Student: The target is a NifU N-terminal domain-containing protein from Pseudomonadota, possibly just one domain of it: MIDNIYSYTILKHAACISKIGRLNNPDATSKKHAHLCGSTVLVDLKIDNNIVTDFSHEVNACVLGQASSSILAHHIIGKKTQDIKMLHKIIQYMLIKDGPPPSAPFEAFSCLQPIKDYKERHASTMLTFNAVIDCIEQIEEKTND

The starting design is a 79-residue minibinder: GLSQKELLDIVLETIAQVLVKEIRKSIQTGKELDLDEIIKGIEKALRDMGDPELLEFYNKYIEVTVKGNVPPIFVYLNN

Here is the predicted structure of the unmutated complex.
Amino acid sequence: MIDNIYSYTILKHAACISKIGRLNNPDATSKKHAHLCGSTVLVDLKIDNNIVTDFSHEVNACVLGQASSSILAHHIIGKKTQDIKMLHKIIQYMLIKDGPPPSAPFEAFSCLQPIKDYKERHASTMLTFNAVIDCIEQIEEKTND
Amino acid sequence: GLSQKELLDIVLETIAQVLVKEIRKSIQTGKELDLDEIIKGIEKALRDMGDPELLEFYNKYIEVTVKGNVPPIFVYLNN
């Protein structure tokens, strides 16, 4: 049943969301929108030597999007950009292809696994990742030119 | 009219959003969750959406617990 995706773990993550706001001088900003449910996520990101040094976001999303954004906000600072790109692929594979959930240091995202059975909820779950990946790609394009 | 799946999706999301707000408030204030306040908040949110089918669906969804089936979203909060 669809109600199993609203676990207490998911609700608590959404309730504990942090890093709401804007960075004063971000290296990149990305805003993503899921038109069907009207969710939006804006991410500000700072990166130094391929490590995330600062993060903030503005989140207007369903509870699953809030939970996804909250978990990422609690884990992203100090992580290598390559590990975040790998995490994005792991979460996509988990949801779309029934792949295994992430291992440490990202095991907190395993609470998202039941969403695999509800394709209409995938877009809102992935918004924060799509915004972060876009920020990383913007920064990488500047350094590769 | 909305389909039964659409009604379930909207009602469950509404319940979840009210629960998130109440859990956040509970964490911030140290007060225990109050089921009556949660129920009132859900009913108000569904009424404010302006489609009477939503509140009707919610009331039927809750009546399932009278037959021994507690909706899973509430079971986790009571345990």

How does it sit?

Tutor: The binder's first helix lies across target Y6, L11, A14, A15 and V63, with salt bridges from K5 to target E120 and from D9 and E13 to target R121. Its C-terminal strand and loop meet target D3, Y6 and Y8. Nothing here comes from an assay; a model predicts every structure and every effect on binding.

Student: With this as the template, and residues belonging to the binder unless we say target, what does L8A/R24N/Y61L do?

Tutor: It gives a poorer predicted binder. A8 loses target I2, and L61 cannot replace the tyrosine's hydrogen bond to target D3. R24 hydrogen-bonds to the backbone of target A14 and A15, while the shorter asparagine reaches only A15. Any of these losses could matter.

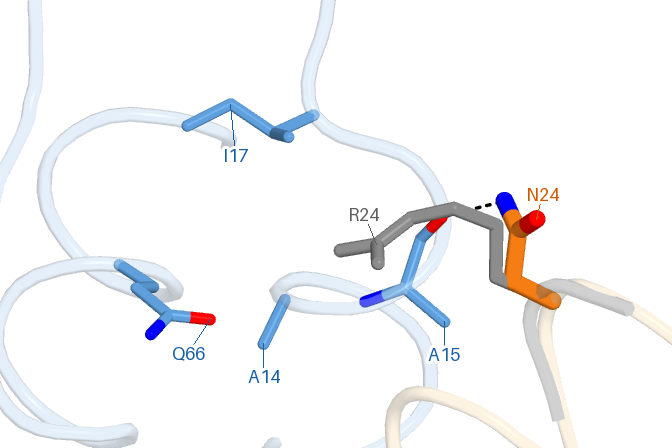
R24N near target A14 and A15, with the old side chain gray, the new one orange and target residues blue. Dashes in these pictures mark polar contacts in a single prediction; the discussion ignores those that don't recur across predictions.

Student: And E13D/A16N/P72T?

Tutor: That is a much poorer predicted binder. E13 hydrogen-bonds to target Y6 and the V63 backbone and pairs with target R121; D13 does none of this. N16 trades target V63 for L11, putting a polar amide in a greasy patch, and T72 leaves target D3.

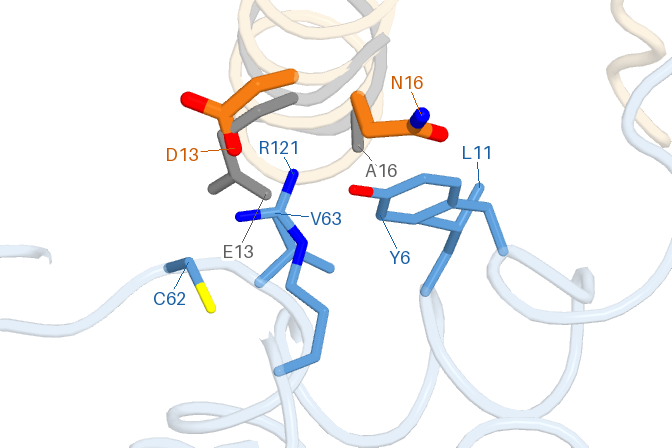
E13D and A16N with target Y6, L11, C62, V63 and R121.

Student: What about K5R/E13D?

Tutor: This design is a poorer predicted binder. R5 keeps the salt bridge to target E120, so suspicion falls on D13. One carbon shorter than glutamate, it still reaches target C62 and the V63 backbone but misses Y6 and R121.

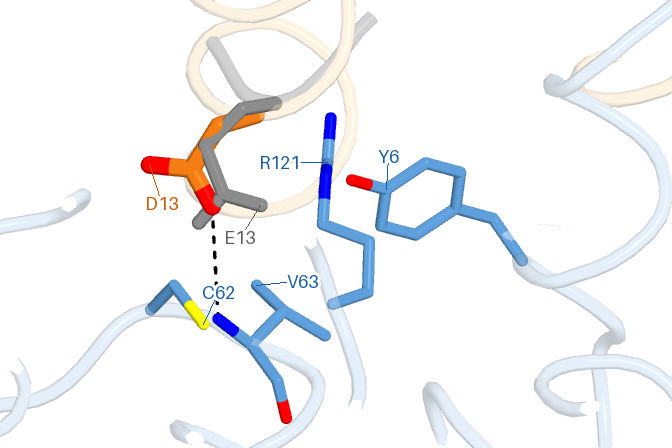
E13D with target Y6, C62, V63 and R121.

Student: How does K5F/L19M fare?

Tutor: Predicted binding is about the same. M19 covers target L11 as leucine does. F5 gives up the salt bridge to target E120, so that pairing seems dispensable.

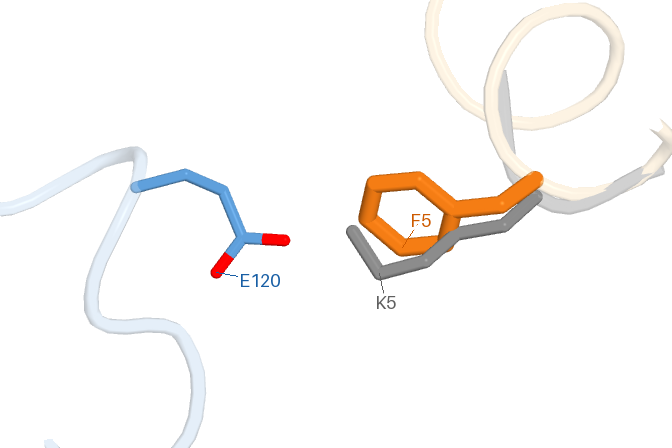
K5F with target E120.

Student: What comes of V70E/N78P?

Tutor: A better predicted binder, which becomes the template. Neither position holds a steady target contact before or after. P71 now meets target Y8, while L8, D9 and L12 each lose a contact, so the interface offers no clear explanation.

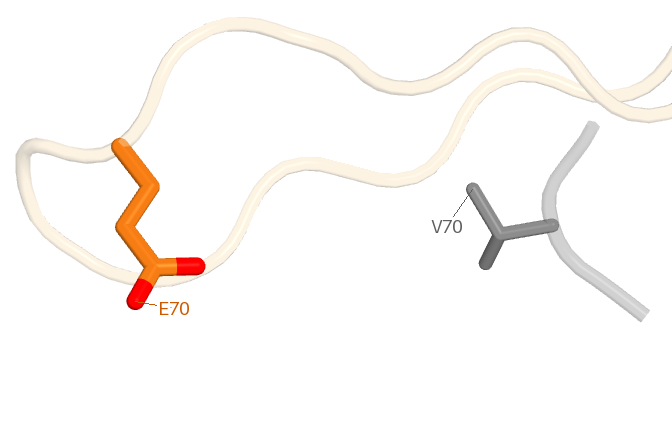
V70E, with the old binder overlaid on the new pose and no target residue near enough to draw.

Student: And P71A/F74Y/L77I?

Tutor: They make a poorer predicted binder. A71 loses target Y8. In this template F74 rests against target I2 and shares a backbone hydrogen bond with it, and Y74 does neither. Position 77 stays off the target, so a loosened strand is the likely cost.

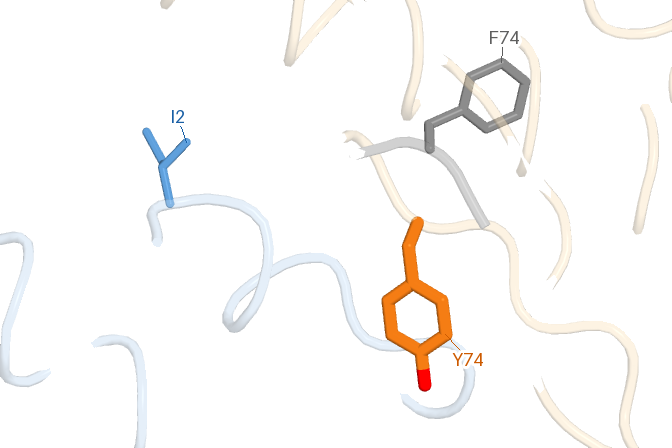
F74Y with target I2.

Student: What happens with E13F/R24V?

Tutor: The result is a much poorer predicted binder, with no reliable placement on the target. Both new side chains lack the hydrogen-bonding groups of the old ones, but there are no trustworthy contacts to interpret.

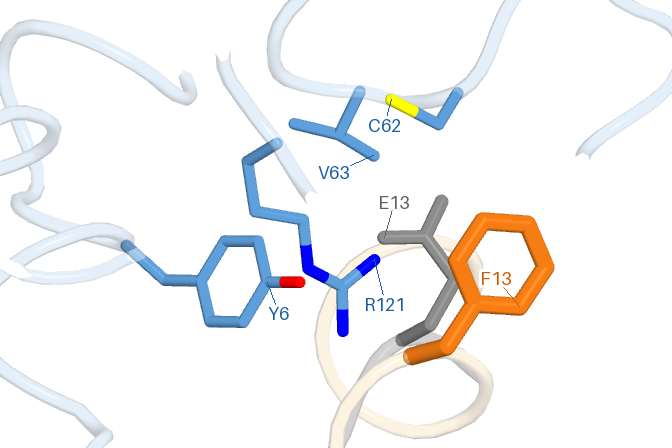
E13F with target Y6, C62, V63 and R121.

Student: And with E13M/R24M/P71L?

Tutor: This is a much poorer predicted binder too. M13 only grazes target Y6 and R121, and M24 touches target A15 without the backbone hydrogen bonds. L71 keeps target Y8. Losing polar contacts at both helix positions together may be the problem.

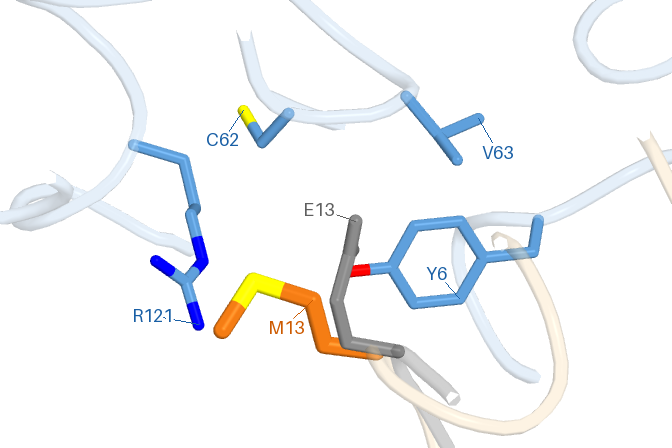
E13M with target Y6, C62, V63 and R121.

Student: What does E22Y/E32D/L77I do?

Tutor: It leaves predicted binding essentially unchanged. None of these positions engages the target with either side chain.

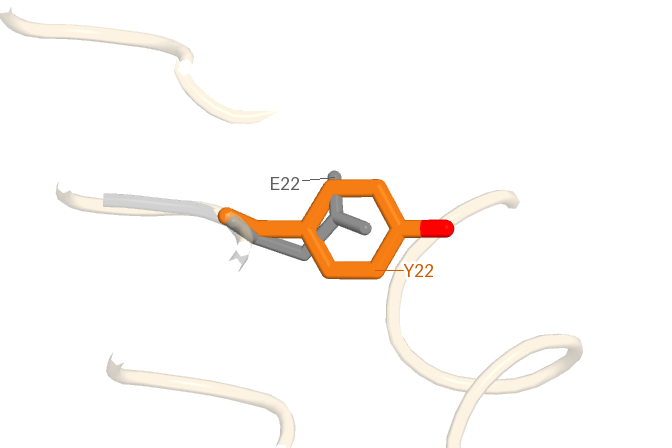
E22Y, with no target residue near enough to draw.

Student: How about K5Y/I15M/Q17V?

Tutor: That makes a poorer predicted binder, and the pose shifts. Y5 loses target E120, M15 loses the template's contact with target I2, and the short V17 hardly reaches target V63, which glutamine lies against. Since phenylalanine is tolerated at position 5, the other two mutations look more suspect.

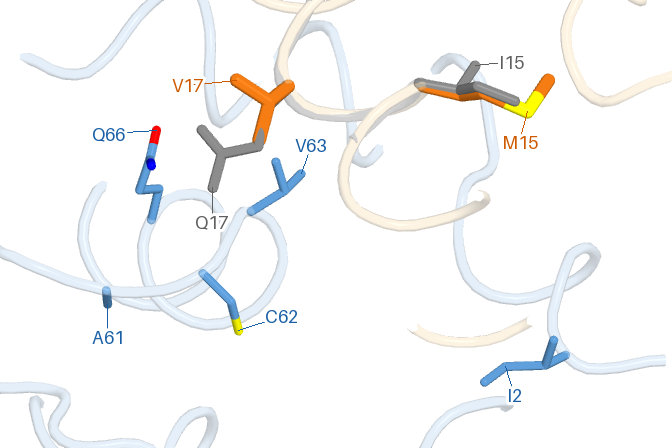
Q17V and I15M with target I2, C62 and V63.

Student: And P71A/P72Y/L77I?

Tutor: This is a better predicted binder and our new template. A71 and Y72 only brush target Y8, giving up one proline's side-chain contact and the other's backbone hydrogen bond. However, E70 now lies against target Y8, I77 meets target I2, and I73 makes a backbone hydrogen bond to target N4. Removing two rigid prolines may let the strand settle along the target's N-terminus, though no mutation is tested alone.

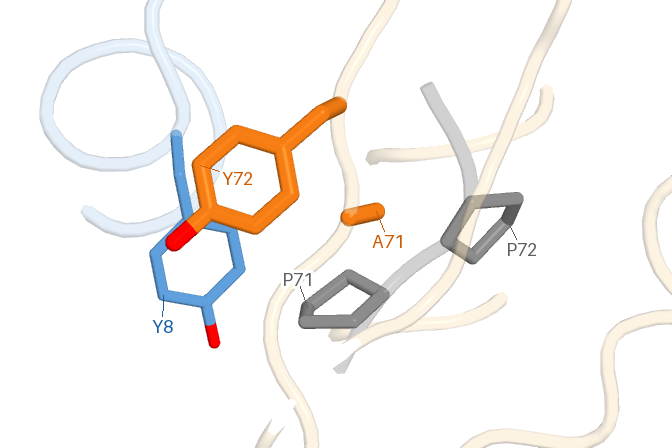
P71A and P72Y with target Y8.

Student: What about V20I/I73Q?

Tutor: It is a much poorer predicted binder. I20 touches the same target L11, A14, A15 and V63 as valine, but its extra carbon may crowd them, since R24 loses its bond to target A14. Q73 loses target N4, and the template's backbone pairing of V75 with target I2 goes too. Either mutation could be responsible.

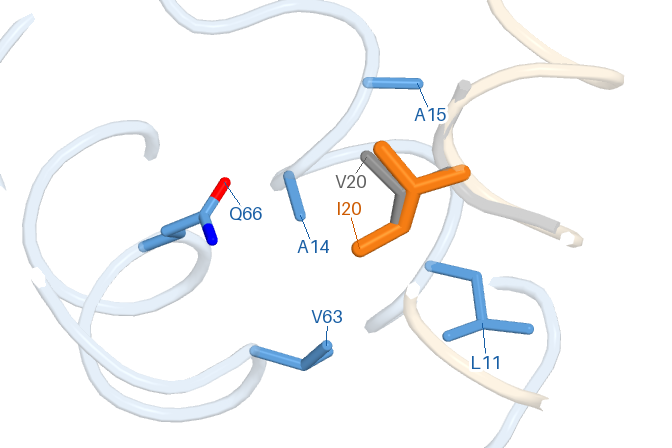
V20I with target L11, A14, A15 and V63.

Student: And N59K/G68D?

Tutor: The design is neither a better nor a poorer predicted binder. Both positions stay clear of the target, which probably explains why the new charges matter little.

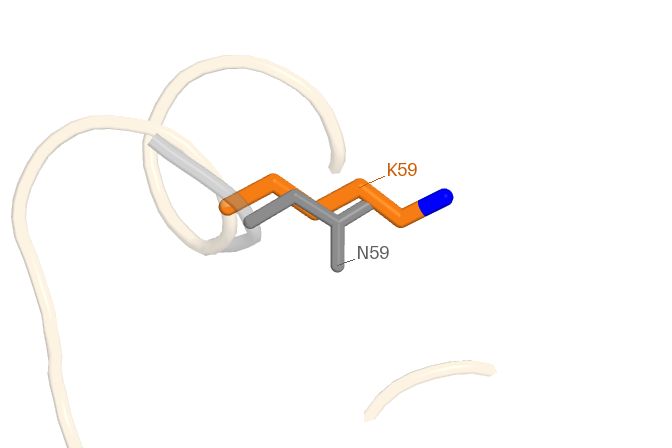
N59K, with no target residue near enough to draw.

Student: How does I73S/F74Y/Y76L turn out?

Tutor: As a poorer predicted binder. S73 loses the bond to target N4, positions 74 and 76 leave target M1, and V75 and I77 release target I2. Isoleucine favors a strand conformation more than serine does, which may help explain the unzipping.

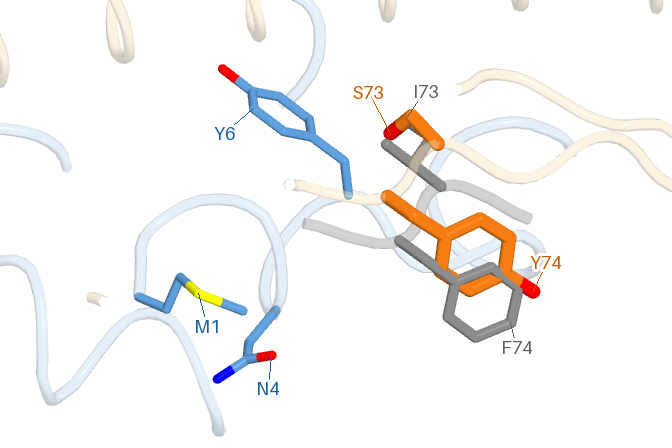
I73S and F74Y with target M1, N4 and Y6.

Student: What does I23Y/V75M give?

Tutor: A much poorer predicted binder. Y23 keeps target Y8, L11 and A15 and adds K12, but the ring may fit less well than a branched side chain. M75 still touches target I2 yet loses the backbone pairing.

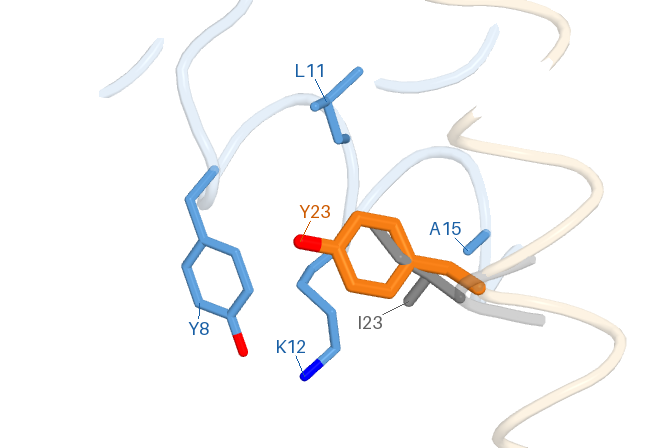
I23Y with target Y8, L11, K12 and A15.

Student: And A16W/I23L?

Tutor: Again we get a much poorer predicted binder. W16 adds target L11 to alanine's Y6 and V63, and L23 adds target K12, but the strand's bonds to target N4 and I2 disappear. The bulky tryptophan plausibly wedges the partners apart, although leucine may contribute.

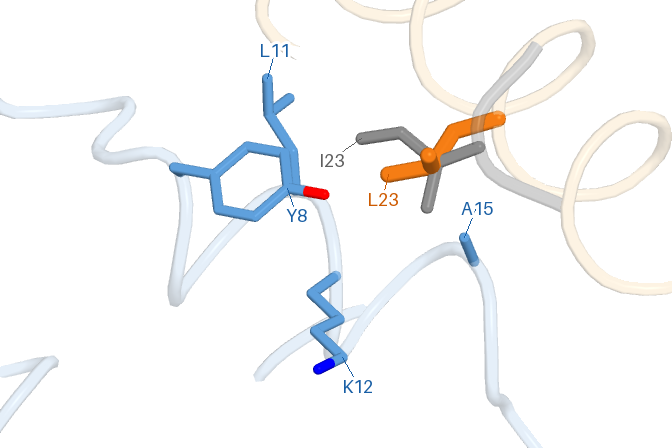
I23L with target Y8, L11, K12 and A15.

Student: What about E13A/F74Y?

Tutor: Predicted binding holds about level. Y74 keeps target M1, while A13 gives up all of glutamate's hydrogen bonds and its salt bridge. E13 therefore seems dispensable in this template. The earlier losses may reflect ill-fitting replacements, the accompanying mutations or the different templates.

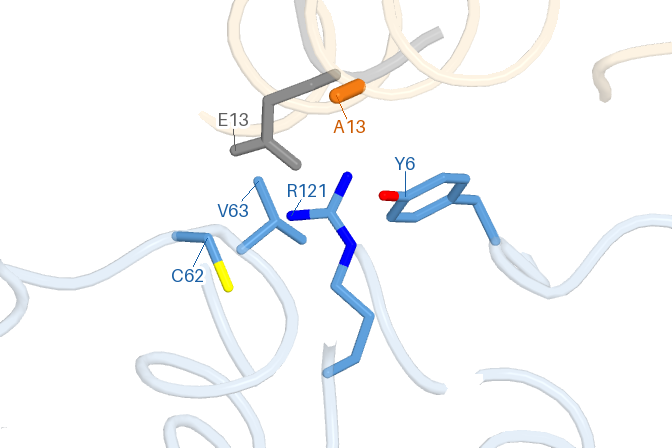
E13A with target Y6, C62, V63 and R121.

Student: And A71P/F74Y?

Tutor: It is a comparable predicted binder. P71 restores a contact with target Y8, and Y74 stays on target M1. Alanine at 71 thus seems unnecessary for the earlier gain.

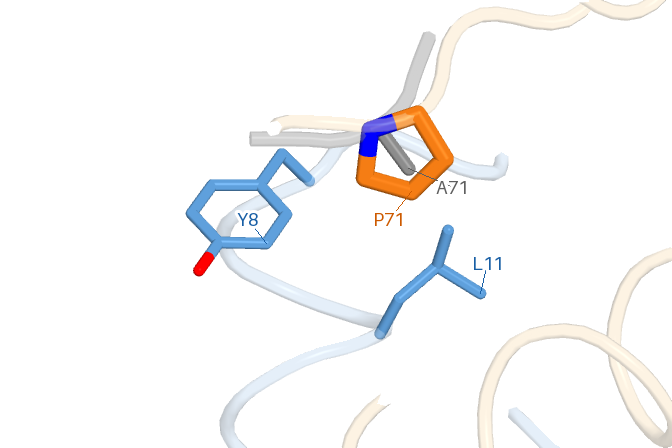
A71P with target Y8 and L11.

Student: How does E13K/A16S/N69H do?

Tutor: It comes out a much poorer predicted binder. K13 puts a positive charge beside target R121, probably turning attraction into repulsion. S16 keeps target Y6 and V63 but brings a hydroxyl into that patch, and H69, like asparagine, just skims target Y8. K5 also loses target E120, and R24 its bond to target A14.

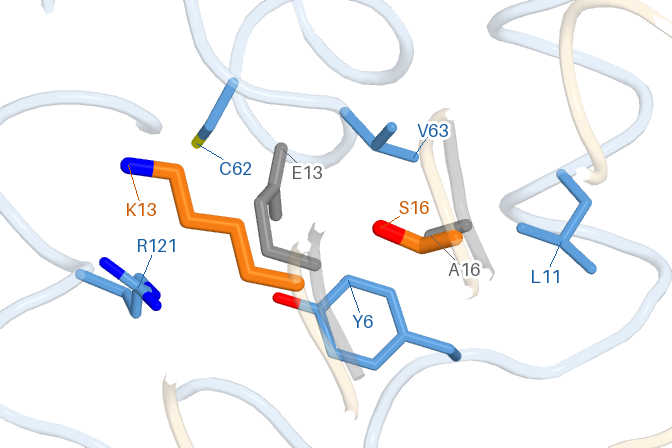
E13K and A16S with target Y6, L11, C62, V63 and R121.

Student: Which design is best overall?

Tutor: The one carrying V70E/P71A/P72Y/L77I/N78P, a much better predicted binder than the start, with a confidently modelled interface: GLSQKELLDIVLETIAQVLVKEIRKSIQTGKELDLDEIIKGIEKALRDMGDPELLEFYNKYIEVTVKGNEAYIFVYIPN

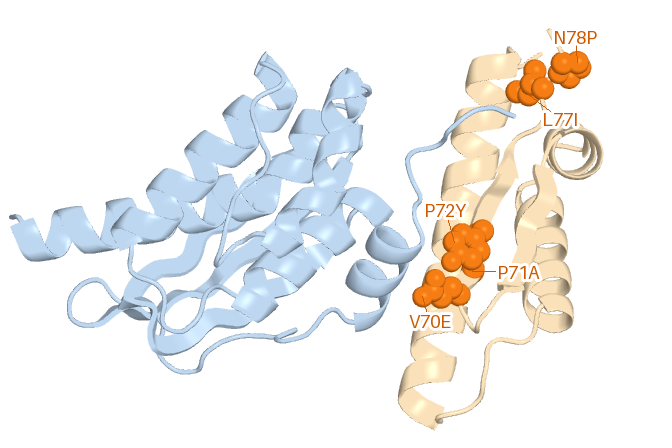
The final complex, with the target pale blue, the binder pale orange and side chains that differ from the start as orange spheres.

Student: So what does this target want from a binder?

Tutor: The predictions favor a helix with compact nonpolar side chains, A16, V20 and I23, over target Y6, Y8, L11, A14, A15 and V63. Leucine or methionine suits position 19, and long polar side chains suit 17 and 24, with R24 bonding to the target backbone. Position 13 takes glutamate facing target R121, or alanine in the best template. They also favor a strand along target M1, I2 and N4, with branched I73, V75 and I77 and aromatics at 74 and 76.

They disfavor extra bulk at 16, 20 and 23, polar groups at 16 or 73, aspartate, lysine or large hydrophobes at 13, and anything that breaks the strand's backbone pairing. Since the mutations all come in groups, each single-position preference remains an inference.